# Mutating a nanobody against a bacterial flavin reductase family protein

The target is a bacterial flavin reductase family protein.

Target sequence: MKDKDMTGDHHFDQAQLREAFGLFPSGVAAIAAQHDHAPHVIVASSFSVGVSLQPPLAAFFVQKHSSTWRFLQHAERLGVSILSYEHAQICRQLAGQDKNQRFEGVDYHVTATGAIQLAKAPIWFECSIYDVHPAGDHLSVQLLIQKLNIQKDTTPLVYHQSRFFPLDATTTALSA

Starting nanobody, numbered sequentially like the target: EVQLVESGGGLVQAGGSLRLSCVASGIFFLLYTVAWYRQPPGNERDWVATIHKEETKYADSVKGRFTVSRDNAKNTLYLQMNSLEPEDTATYYCWDEVYEIWGQGTLVTVSS

Backbone model:
């Protein structure tokens, strides 16, 4: 099969495009809240911190037709758990198609506002939705950080090439 | 799934007022940019007004006479039309920027 032209008409081979995106290493976030006594979650590698400091904003991207977003968009507060390597085992479960199994056996807390915090998350943000804009076949969702929690002594989860890695604490860090 | 339904159109004399409604299902209007357009008979659709969160914008031809607003509890967008003129005669449409979806429209006829 001849590959399509990579310039001009926006018709890339999706497998090639996903491969290229996978070469960019990312953290992983679980964006979750309770609705009608049931937990809902979106697992995102597209989560970004530092979108703004004043107001304090983060962001992520969700597919326009996400059935989970239809519930989460109504939440007073969304909980954003930045995942540790200990969450790698449950990360695929939380992202699974069977919604009834996503939280089975998962250790989490629901706040008074309905936001969800996964146990042992290195960072947790309790957010409200600040703004939503179209982004091609996705929505760009900006989150206003209302509260945060930092849990030290955890190893962040890195997602790269469809695999999970711990951030290796024994590697020499360079000052930014 | 996502639907927009307009209502409130009708026949009104010049100088009169009408209030149009657009009820949304499948989306939460508070979060999104929504707009009113109108299509005069035999013409293309023209932009009328936009609301995004607390910010509103209007076409010059309706500025000062029309007011866009919403009721978050009812998930409803409104267009209050005052000092109506015969050239305001059109089918009025609600439009959502995010999902790029139109309502069915509601006809407003302004008689002299």
């Amino acid at each position: 099969m001849k590959d399509k032209d990579m310039t001009g008409d926006h018709h890339f081979d999706q497998a090639q495009l996903r491969e290229a995106f996978g070469l960019f290493p990312s953290g992983v976030a679980a964006i979750a809240a309770q609705h009608d006594h049931a937990p809902h979650v979106i697992v995102a590698s597209s989560f970004s911190v530092g979108v703004s400091l004043q107001p304090p904003l983060a962001a992520f991207f969700v597919q326009k037709h996400s059935s989970t977003w239809r519930f989460l968009q109504h939440a007073e507060r969304l909980g954003v758990s930045i995942l540790s390597y200990e969450h790698a085992q449950i990360c695929r479960q939380l992202a699974g198609q069977d919604k009834n199994q996503r939280f089975e056996g998962v250790d989490y807390h629901v706040t008074a506002t309905g936001a969800i915090q996964l146990a042992k998350a290195p960072i947790w943000f309790e957010c409200s939705i600040y703004d939503v804009h179209p982004a091609g076949d996705h929505l760009s969702v900006q989150l206003l950080i209302q509260k945060l929690n930092i849990q030290k002594d955890t190893t962040p989860l890195v997602y790269h090439q469809s695999r999970f890695f711990p951030l290796d604490a024994t590697t020499t860090a360079l000052s930014a | 799934e996502v639907q927009l339904v307009e209502s409130g159109g009708g026949l009104v004399q010049a100088g009169g007022s009408l209030r149009l409604s657009c009820v949304a299902s499948g989306i939460f209007f508070l979060l999104y940019t929504v707009a009113w357009y109108r299509q005069p008979p035999g013409n293309e659709r023209d932009w009328v007004a936009t609301i995004h969160k607390e910010e509103t914008k209007y076409a010059d031809s309706v500025k000062g006479r029309f007011t866009v607003s919403r009721d978050n509890a009812k998930n409803t967008l409104y267009l209050q039309m005052n000092s109506l003129e015969p050239e305001d005669t059109a089918t009025y449409y609600c439009w959502d920027e995010v999902y790029e979806i139109w309502g069915q429209g509601t006809l407003v006829t302004v008689s002299s």

Nothing here has been assayed: every structure and every effect on binding is a model's prediction.

## V98Q and Y99W

Scored against the starting nanobody, the first parent sequence, the V98Q/Y99W mutant is predicted to bind worse. In the parent's CDR3, V98 hydrogen-bonds to target K64 through its backbone, and Y99 rests against the same lysine. Glutamine keeps that backbone but adds length and polarity, while tryptophan needs more room than tyrosine. The mutant cannot be placed reliably on the target, so its contacts are unknown. Neither mutation is kept.

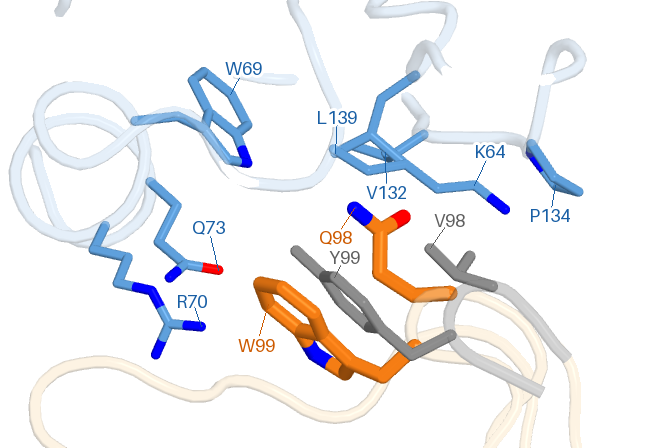
V98Q and Y99W laid onto the parent's pose near target K64, V132 and L139, with old side chains gray, new ones orange and target residues blue. Here and below, any dashes link polar atoms that lie close in one sampled model; the description keeps to bonds found in a majority of the models.

## Y32F and H52N

The Y32F and H52N mutations are predicted to compromise affinity. Y32, in CDR1, hydrogen-bonds to target Q73 and lies against V132, while H52, in CDR2, hydrogen-bonds to target D131. Phenylalanine lacks the tyrosine hydroxyl, and asparagine has less reach than histidine. Both bonds could be at risk, but no trustworthy pose emerges to show it. The parent stands.

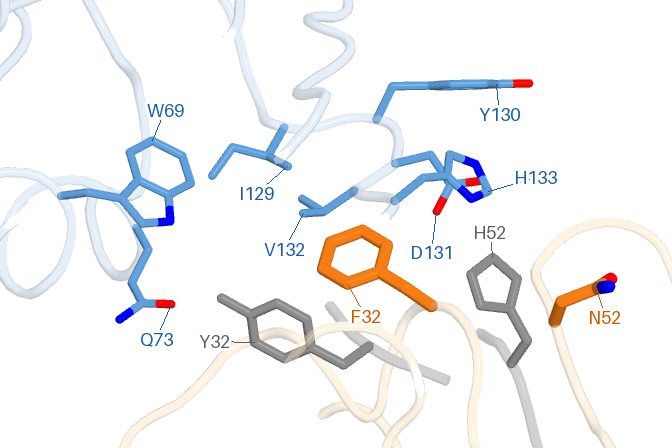
Y32F and H52N with target Q73, D131 and V132.

## H52Y and V98D

In the model, H52Y with V98D renders the binder less sticky toward the target. Tyrosine is probably too long to reproduce the bond from H52 to target D131. Aspartate puts a charge at binder position 98, where any burial would be costly. The binding mode is uncertain, so either could be responsible, and both are dropped.

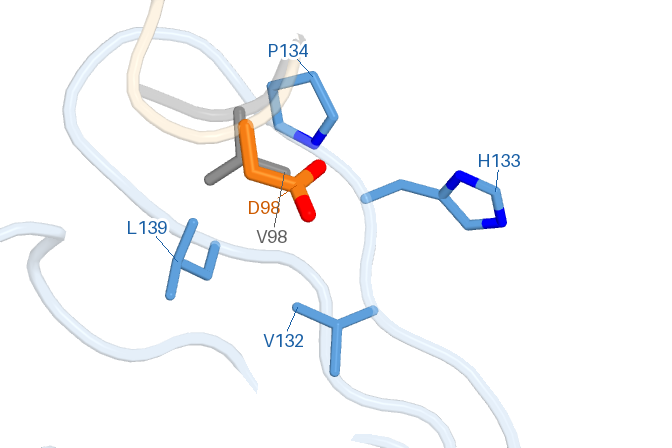
V98D laid onto the parent's pose beside target V132, H133, P134 and L139.

## F28Y and K53N

With F28Y and K53N, predicted binding drops. F28, in CDR1, leans on target H74, and K53, in CDR2, hydrogen-bonds to the backbone of target Y130. The first mutation adds a hydroxyl to the ring, and the second removes a positive charge and shortens the side chain. Asparagine may fall short of that backbone, though the pose is too doubtful to tell. The parent is unchanged.

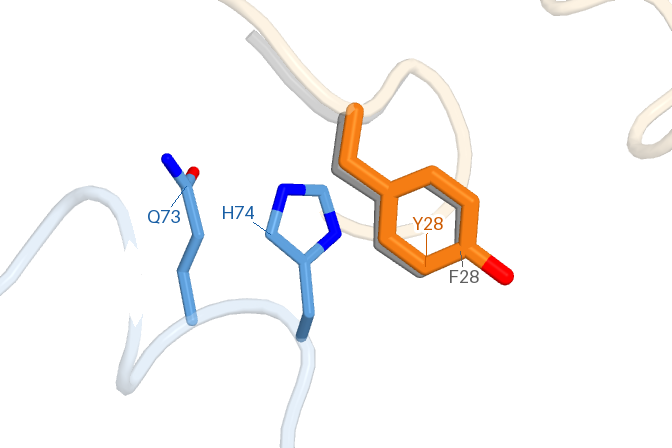
F28Y beside target Q73 and H74.

## L31V and Y99V

Applied to this binder, L31V and Y99V are predicted to be detrimental. L31, in CDR1, sits against target Q73 and I129, and Y99 against target K64. Valine is smaller than either and may leave gaps at both sites. The model finds no dependable placement for this mutant, and it is set aside.

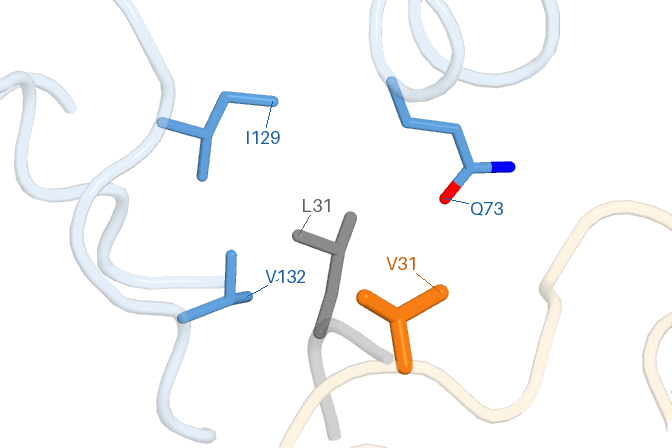
L31V with target Q73, I129 and V132.

## L31F and Y32N

Compared with the parent sequence, the L31F/Y32N mutant is judged a weaker binder by the model. A rigid ring replaces the leucine touching target Q73 and I129. Next door, a short amide replaces the tyrosine that spans target Q73 and V132. CDR1 may fit less well as a result, but the new contacts cannot be established. Neither mutation carries forward.

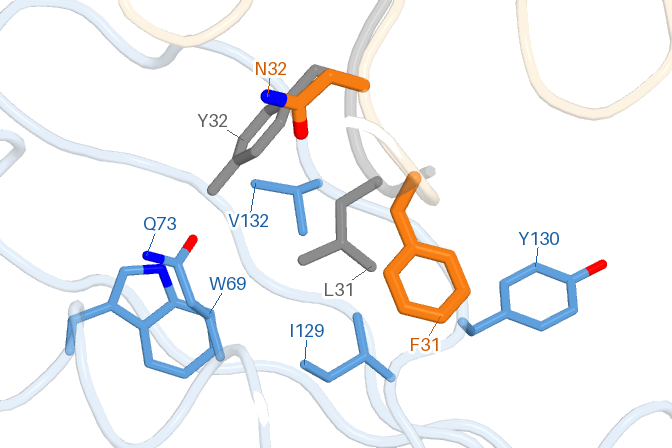
L31F and Y32N with target W69, Q73, I129 and V132.

## L31F and V98L

The L31F and V98L mutations lower the computed affinity. Both keep a hydrophobic character while adding bulk, one at the contact with target Q73 and I129, the other at the residue whose backbone bonds to target K64. Crowding is a possible cause, although the model does not settle on a pose. The parent is retained.

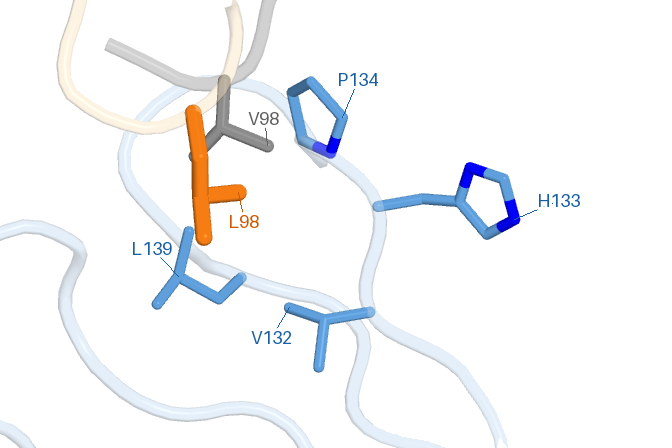
V98L beside target V132, H133, P134 and L139.

## L31F

On its own, L31F is expected to make the binder less sticky. The placement is again unreliable, but this time a single mutation is responsible, and it may account for part of the losses in the two preceding mutants. The surface at target Q73 and I129 seems to suit a branched, flexible leucine better than a flat ring. L31 stays.

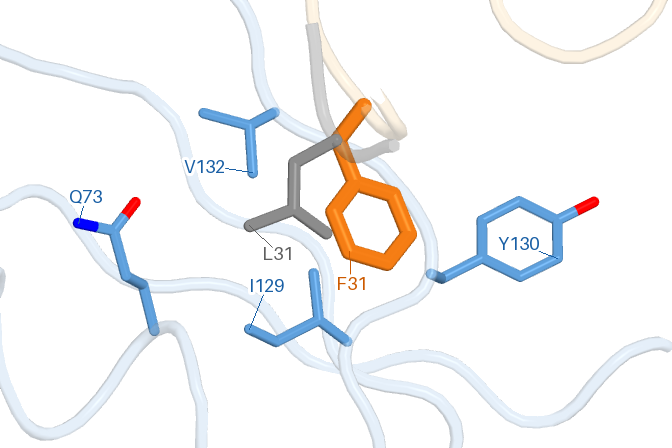
L31F with target Q73, I129, Y130 and V132.

## F28L

With F28L, binding to the target rises, per the model. F28 touches target H74, whereas L28 has no lasting contact, and the nanobody shifts. Binder Y32 gains contact with target I129 and D131, and E100 in CDR3 forms a salt bridge with target K64. In exchange, L31 leaves target Q73 and I129, and Y32 loses its bond to Q73.

The benefit appears indirect: removing the ring may let the whole binder settle more favorably. The F28L mutant becomes the parent sequence.

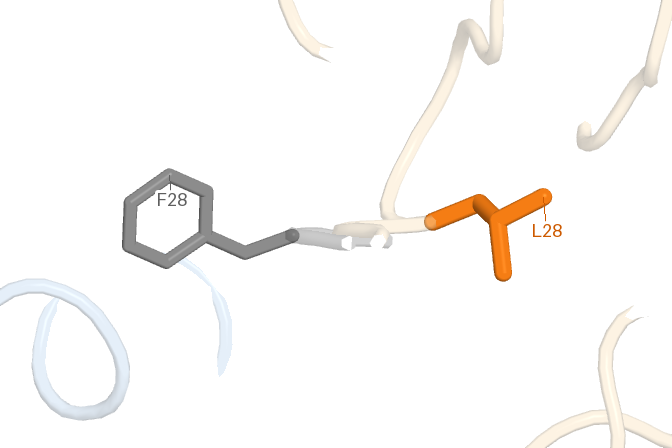
F28L, with the old binder laid onto the new pose and no target residue close enough to be drawn.

## K53R

Applied to the new parent, K53R is predicted to weaken binding. Arginine keeps the hydrogen bond to the backbone of target Y130 and adds a salt bridge with D131. The pose also moves: binder L28 meets target Q73, and Y32 bonds to target W69 and Q73. However, Y32 loses target I129 and D131, and V98 loses target V132.

The lost packing may outweigh the new polar contacts, a reminder that an extra salt bridge guarantees nothing. K53 is kept.

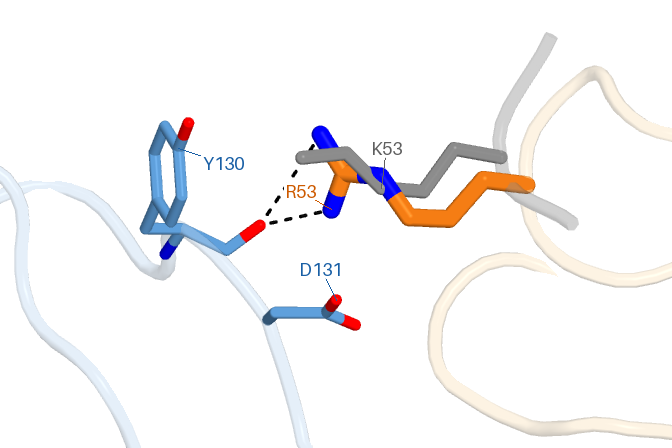
K53R with target Y130 and D131.

## H52K and Y99W

Set against the parent sequence, the H52K/Y99W mutant is predicted to bind far worse. H52 bonds to target D131, and Y99 now contacts both target K64 and L139. Lysine complements aspartate in charge but lacks the compact geometry of histidine, and tryptophan may overfill the tyrosine's site. With no credible pose, the two effects cannot be separated. Both mutations are discarded.

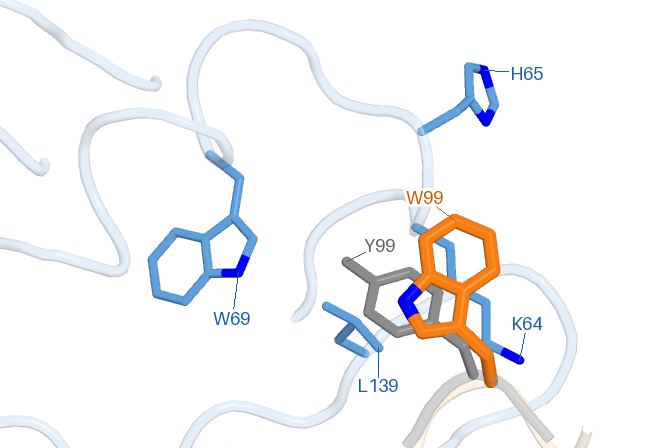
Y99W with target K64, H65, W69 and L139.

## Y32F and Y99F

The Y32F and Y99F mutations severely compromise predicted affinity. In the parent, Y32 lies against target I129, D131 and V132, and Y99 against target K64 and L139. The mutant loses only two hydroxyls, yet can no longer be positioned with confidence. At least one hydroxyl seems to matter, although the parent's contacts do not explain why. Both tyrosines remain.

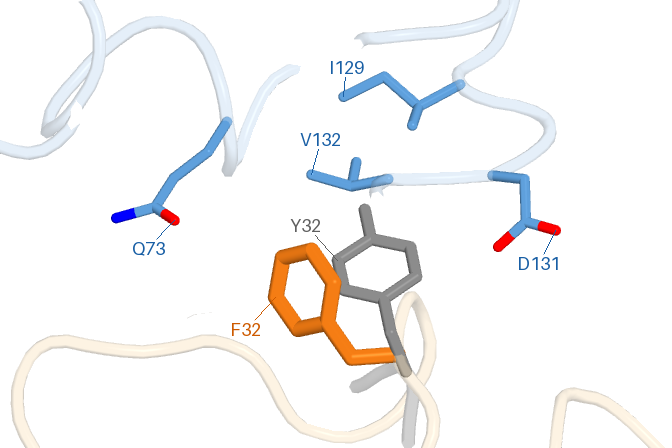
Y32F with target Q73, I129, D131 and V132.

## E97H and V98A

Together, E97H and V98A make the modelled binder stickier toward the target. In CDR3, H97 touches target P134 just as E97 does. A98 contacts target V132 and H133, where V98 contacts V132 and L139. In CDR1, Y32 gives up target I129 and D131, but the G26 backbone bonds to target Q73, L28 meets Q73, and L31 regains I129.

A smaller side chain at 98 may let the loop sit closer, or losing the charge at 97 may help. Neither is tested alone, and both enter the parent sequence.

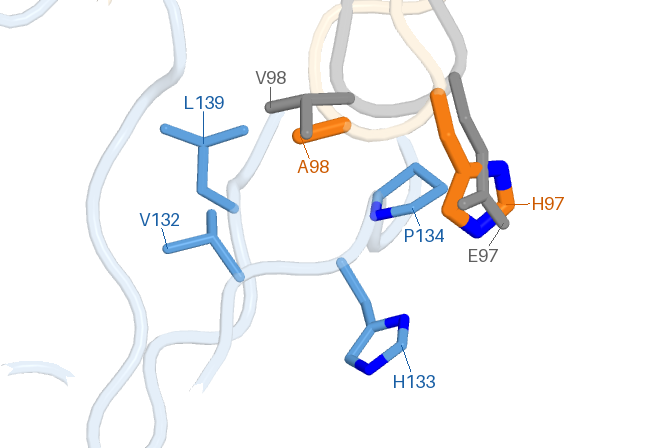
E97H and V98A with target V132, H133, P134 and L139.

## Y32V and Y99L

With Y32V and Y99L, computed binding falls steeply. Parent Y32 now hydrogen-bonds to target W69 and Q73 and touches V132, and valine keeps only the V132 contact. L99 stays against target K64 and adds a backbone bond to it, but loses L139. As the pose shifts, H97 bonds to target H133, while G26 and L28 lose target Q73 and L31 loses I129.

The smaller aliphatic residues apparently cannot hold the arrangement that the tyrosines support. The parent stands.

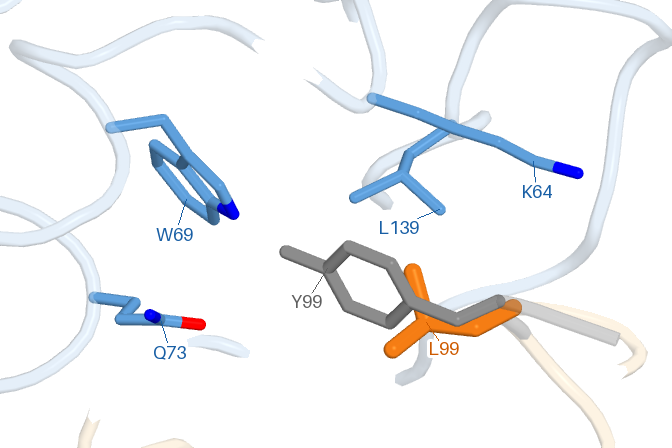
Y99L with target K64, W69, Q73 and L139.

## L28F and Y99L

Applied to this binder, L28F and Y99L are predicted to be strongly detrimental. L28 rests on target Q73 and H74, whereas F28 makes only a backbone bond to Q73. L99 merely grazes target K64 and L139, where tyrosine is well seated. In the altered pose, binder I27, L30 and Y32 reach target R70, H74 and I129, respectively, but G26 and Y32 lose their bonds to Q73, and L31 loses I129.

This agrees with the earlier preference for leucine at 28, though Y99L may contribute too. Neither is adopted.

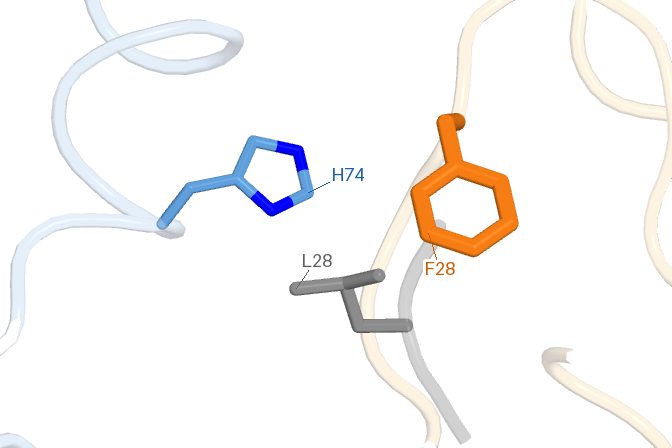
L28F beside target H74, with the old binder laid onto the new pose.

## L31Y

Measured against the parent sequence by prediction, the L31Y mutant binds worse. Tyrosine keeps the leucine's contact with target I129 and adds a backbone-to-backbone hydrogen bond with V132, so the contacts do not explain the loss. Taken with L31F, the result suggests that an aromatic ring fits poorly here. L31 is retained.

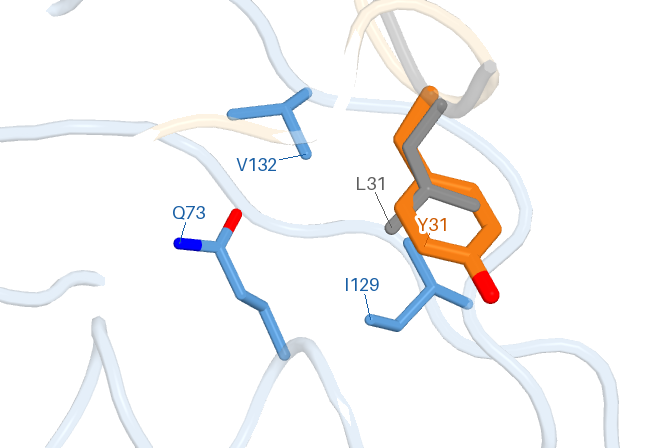
L31Y with target Q73, I129 and V132.

## I27N and L30E

The I27N and L30E mutations boost predicted affinity. Both lie in CDR1 at the edge of the interface: residue 27 only brushes target Q73 before and after, and neither residue at 30 holds a persistent contact. The one gain is that binder L31 again touches target Q73.

Polar side chains may suit these apparently exposed positions and help the loop settle, but the contacts say little about which mutation matters. Both join the parent sequence.

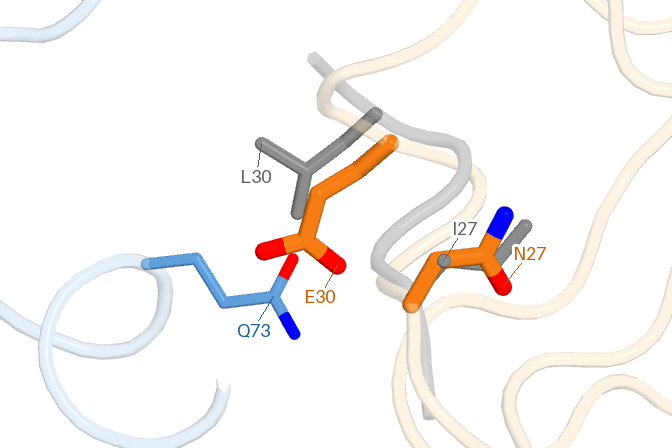
I27N and L30E near target Q73.

## L28K and A98M

In the model, L28K with A98M leaves the binder far less sticky. Lysine puts a charge where leucine rests on target Q73 and H74. Methionine brings a long side chain where alanine fits against target V132 and H133. Either could disrupt the fit, and the mutant has no convincing pose. The parent is kept.

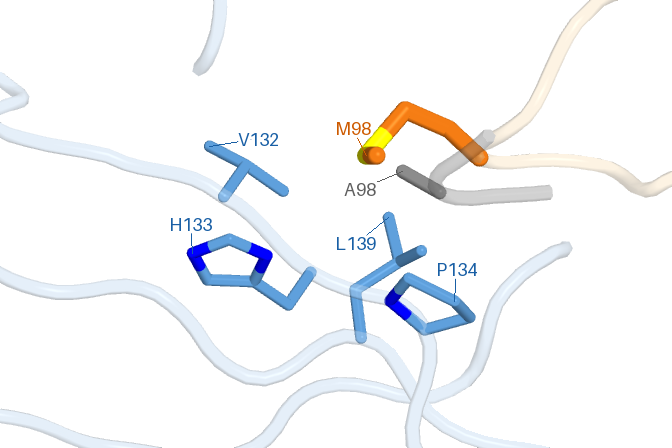
A98M beside target V132, H133, P134 and L139.

## The resulting design

The best design carries I27N, F28L, L30E, E97H and V98A. It is predicted to bind far better than the starting nanobody, and its interface is modelled with confidence.

Final sequence: EVQLVESGGGLVQAGGSLRLSCVASGNLFELYTVAWYRQPPGNERDWVATIHKEETKYADSVKGRFTVSRDNAKNTLYLQMNSLEPEDTATYYCWDHAYEIWGQGTLVTVSS

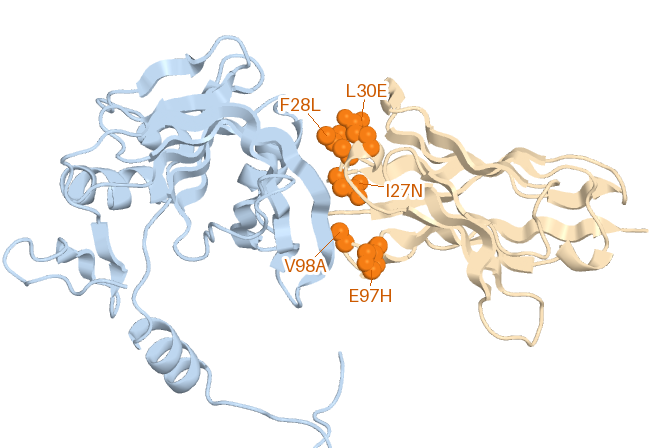
The final complex, with the target pale blue, the binder pale orange and side chains that differ from the start as orange spheres.

## What the predictions favor against this target

CDR1 covers the target's helical patch and the neighboring strand. The G26 backbone bonds to target Q73, L28 rests on Q73 and H74, and L31 on Q73 and I129. Y32 bonds to target W69 and Q73 while touching V132. The predictions favor leucine over aromatic rings at 28 and 31, and a tyrosine at 32, which offers both packing and a hydroxyl. The peripheral positions 27 and 30 do well as a polar pair.

CDR2 engages the target strand, with H52 bonding to D131 and K53 to the Y130 backbone. Histidine and lysine remain the favored choices, even when arginine at 53 offers an added salt bridge.

In CDR3, H97 touches target P134, A98 fits against V132 and H133, and Y99 contacts K64 and L139. E100 supplies a negative charge for target K64 and also touches P134. A small residue at 98 and tyrosine at 99 look best.

The predictions argue against adding bulk at 28, 31 or 98, replacing either tyrosine, or trading a good overall fit for one more polar bond. The evidence is firmest at 28, 31 and 53, where single mutations isolate the effect. The other preferences come from paired mutations and are more tentative.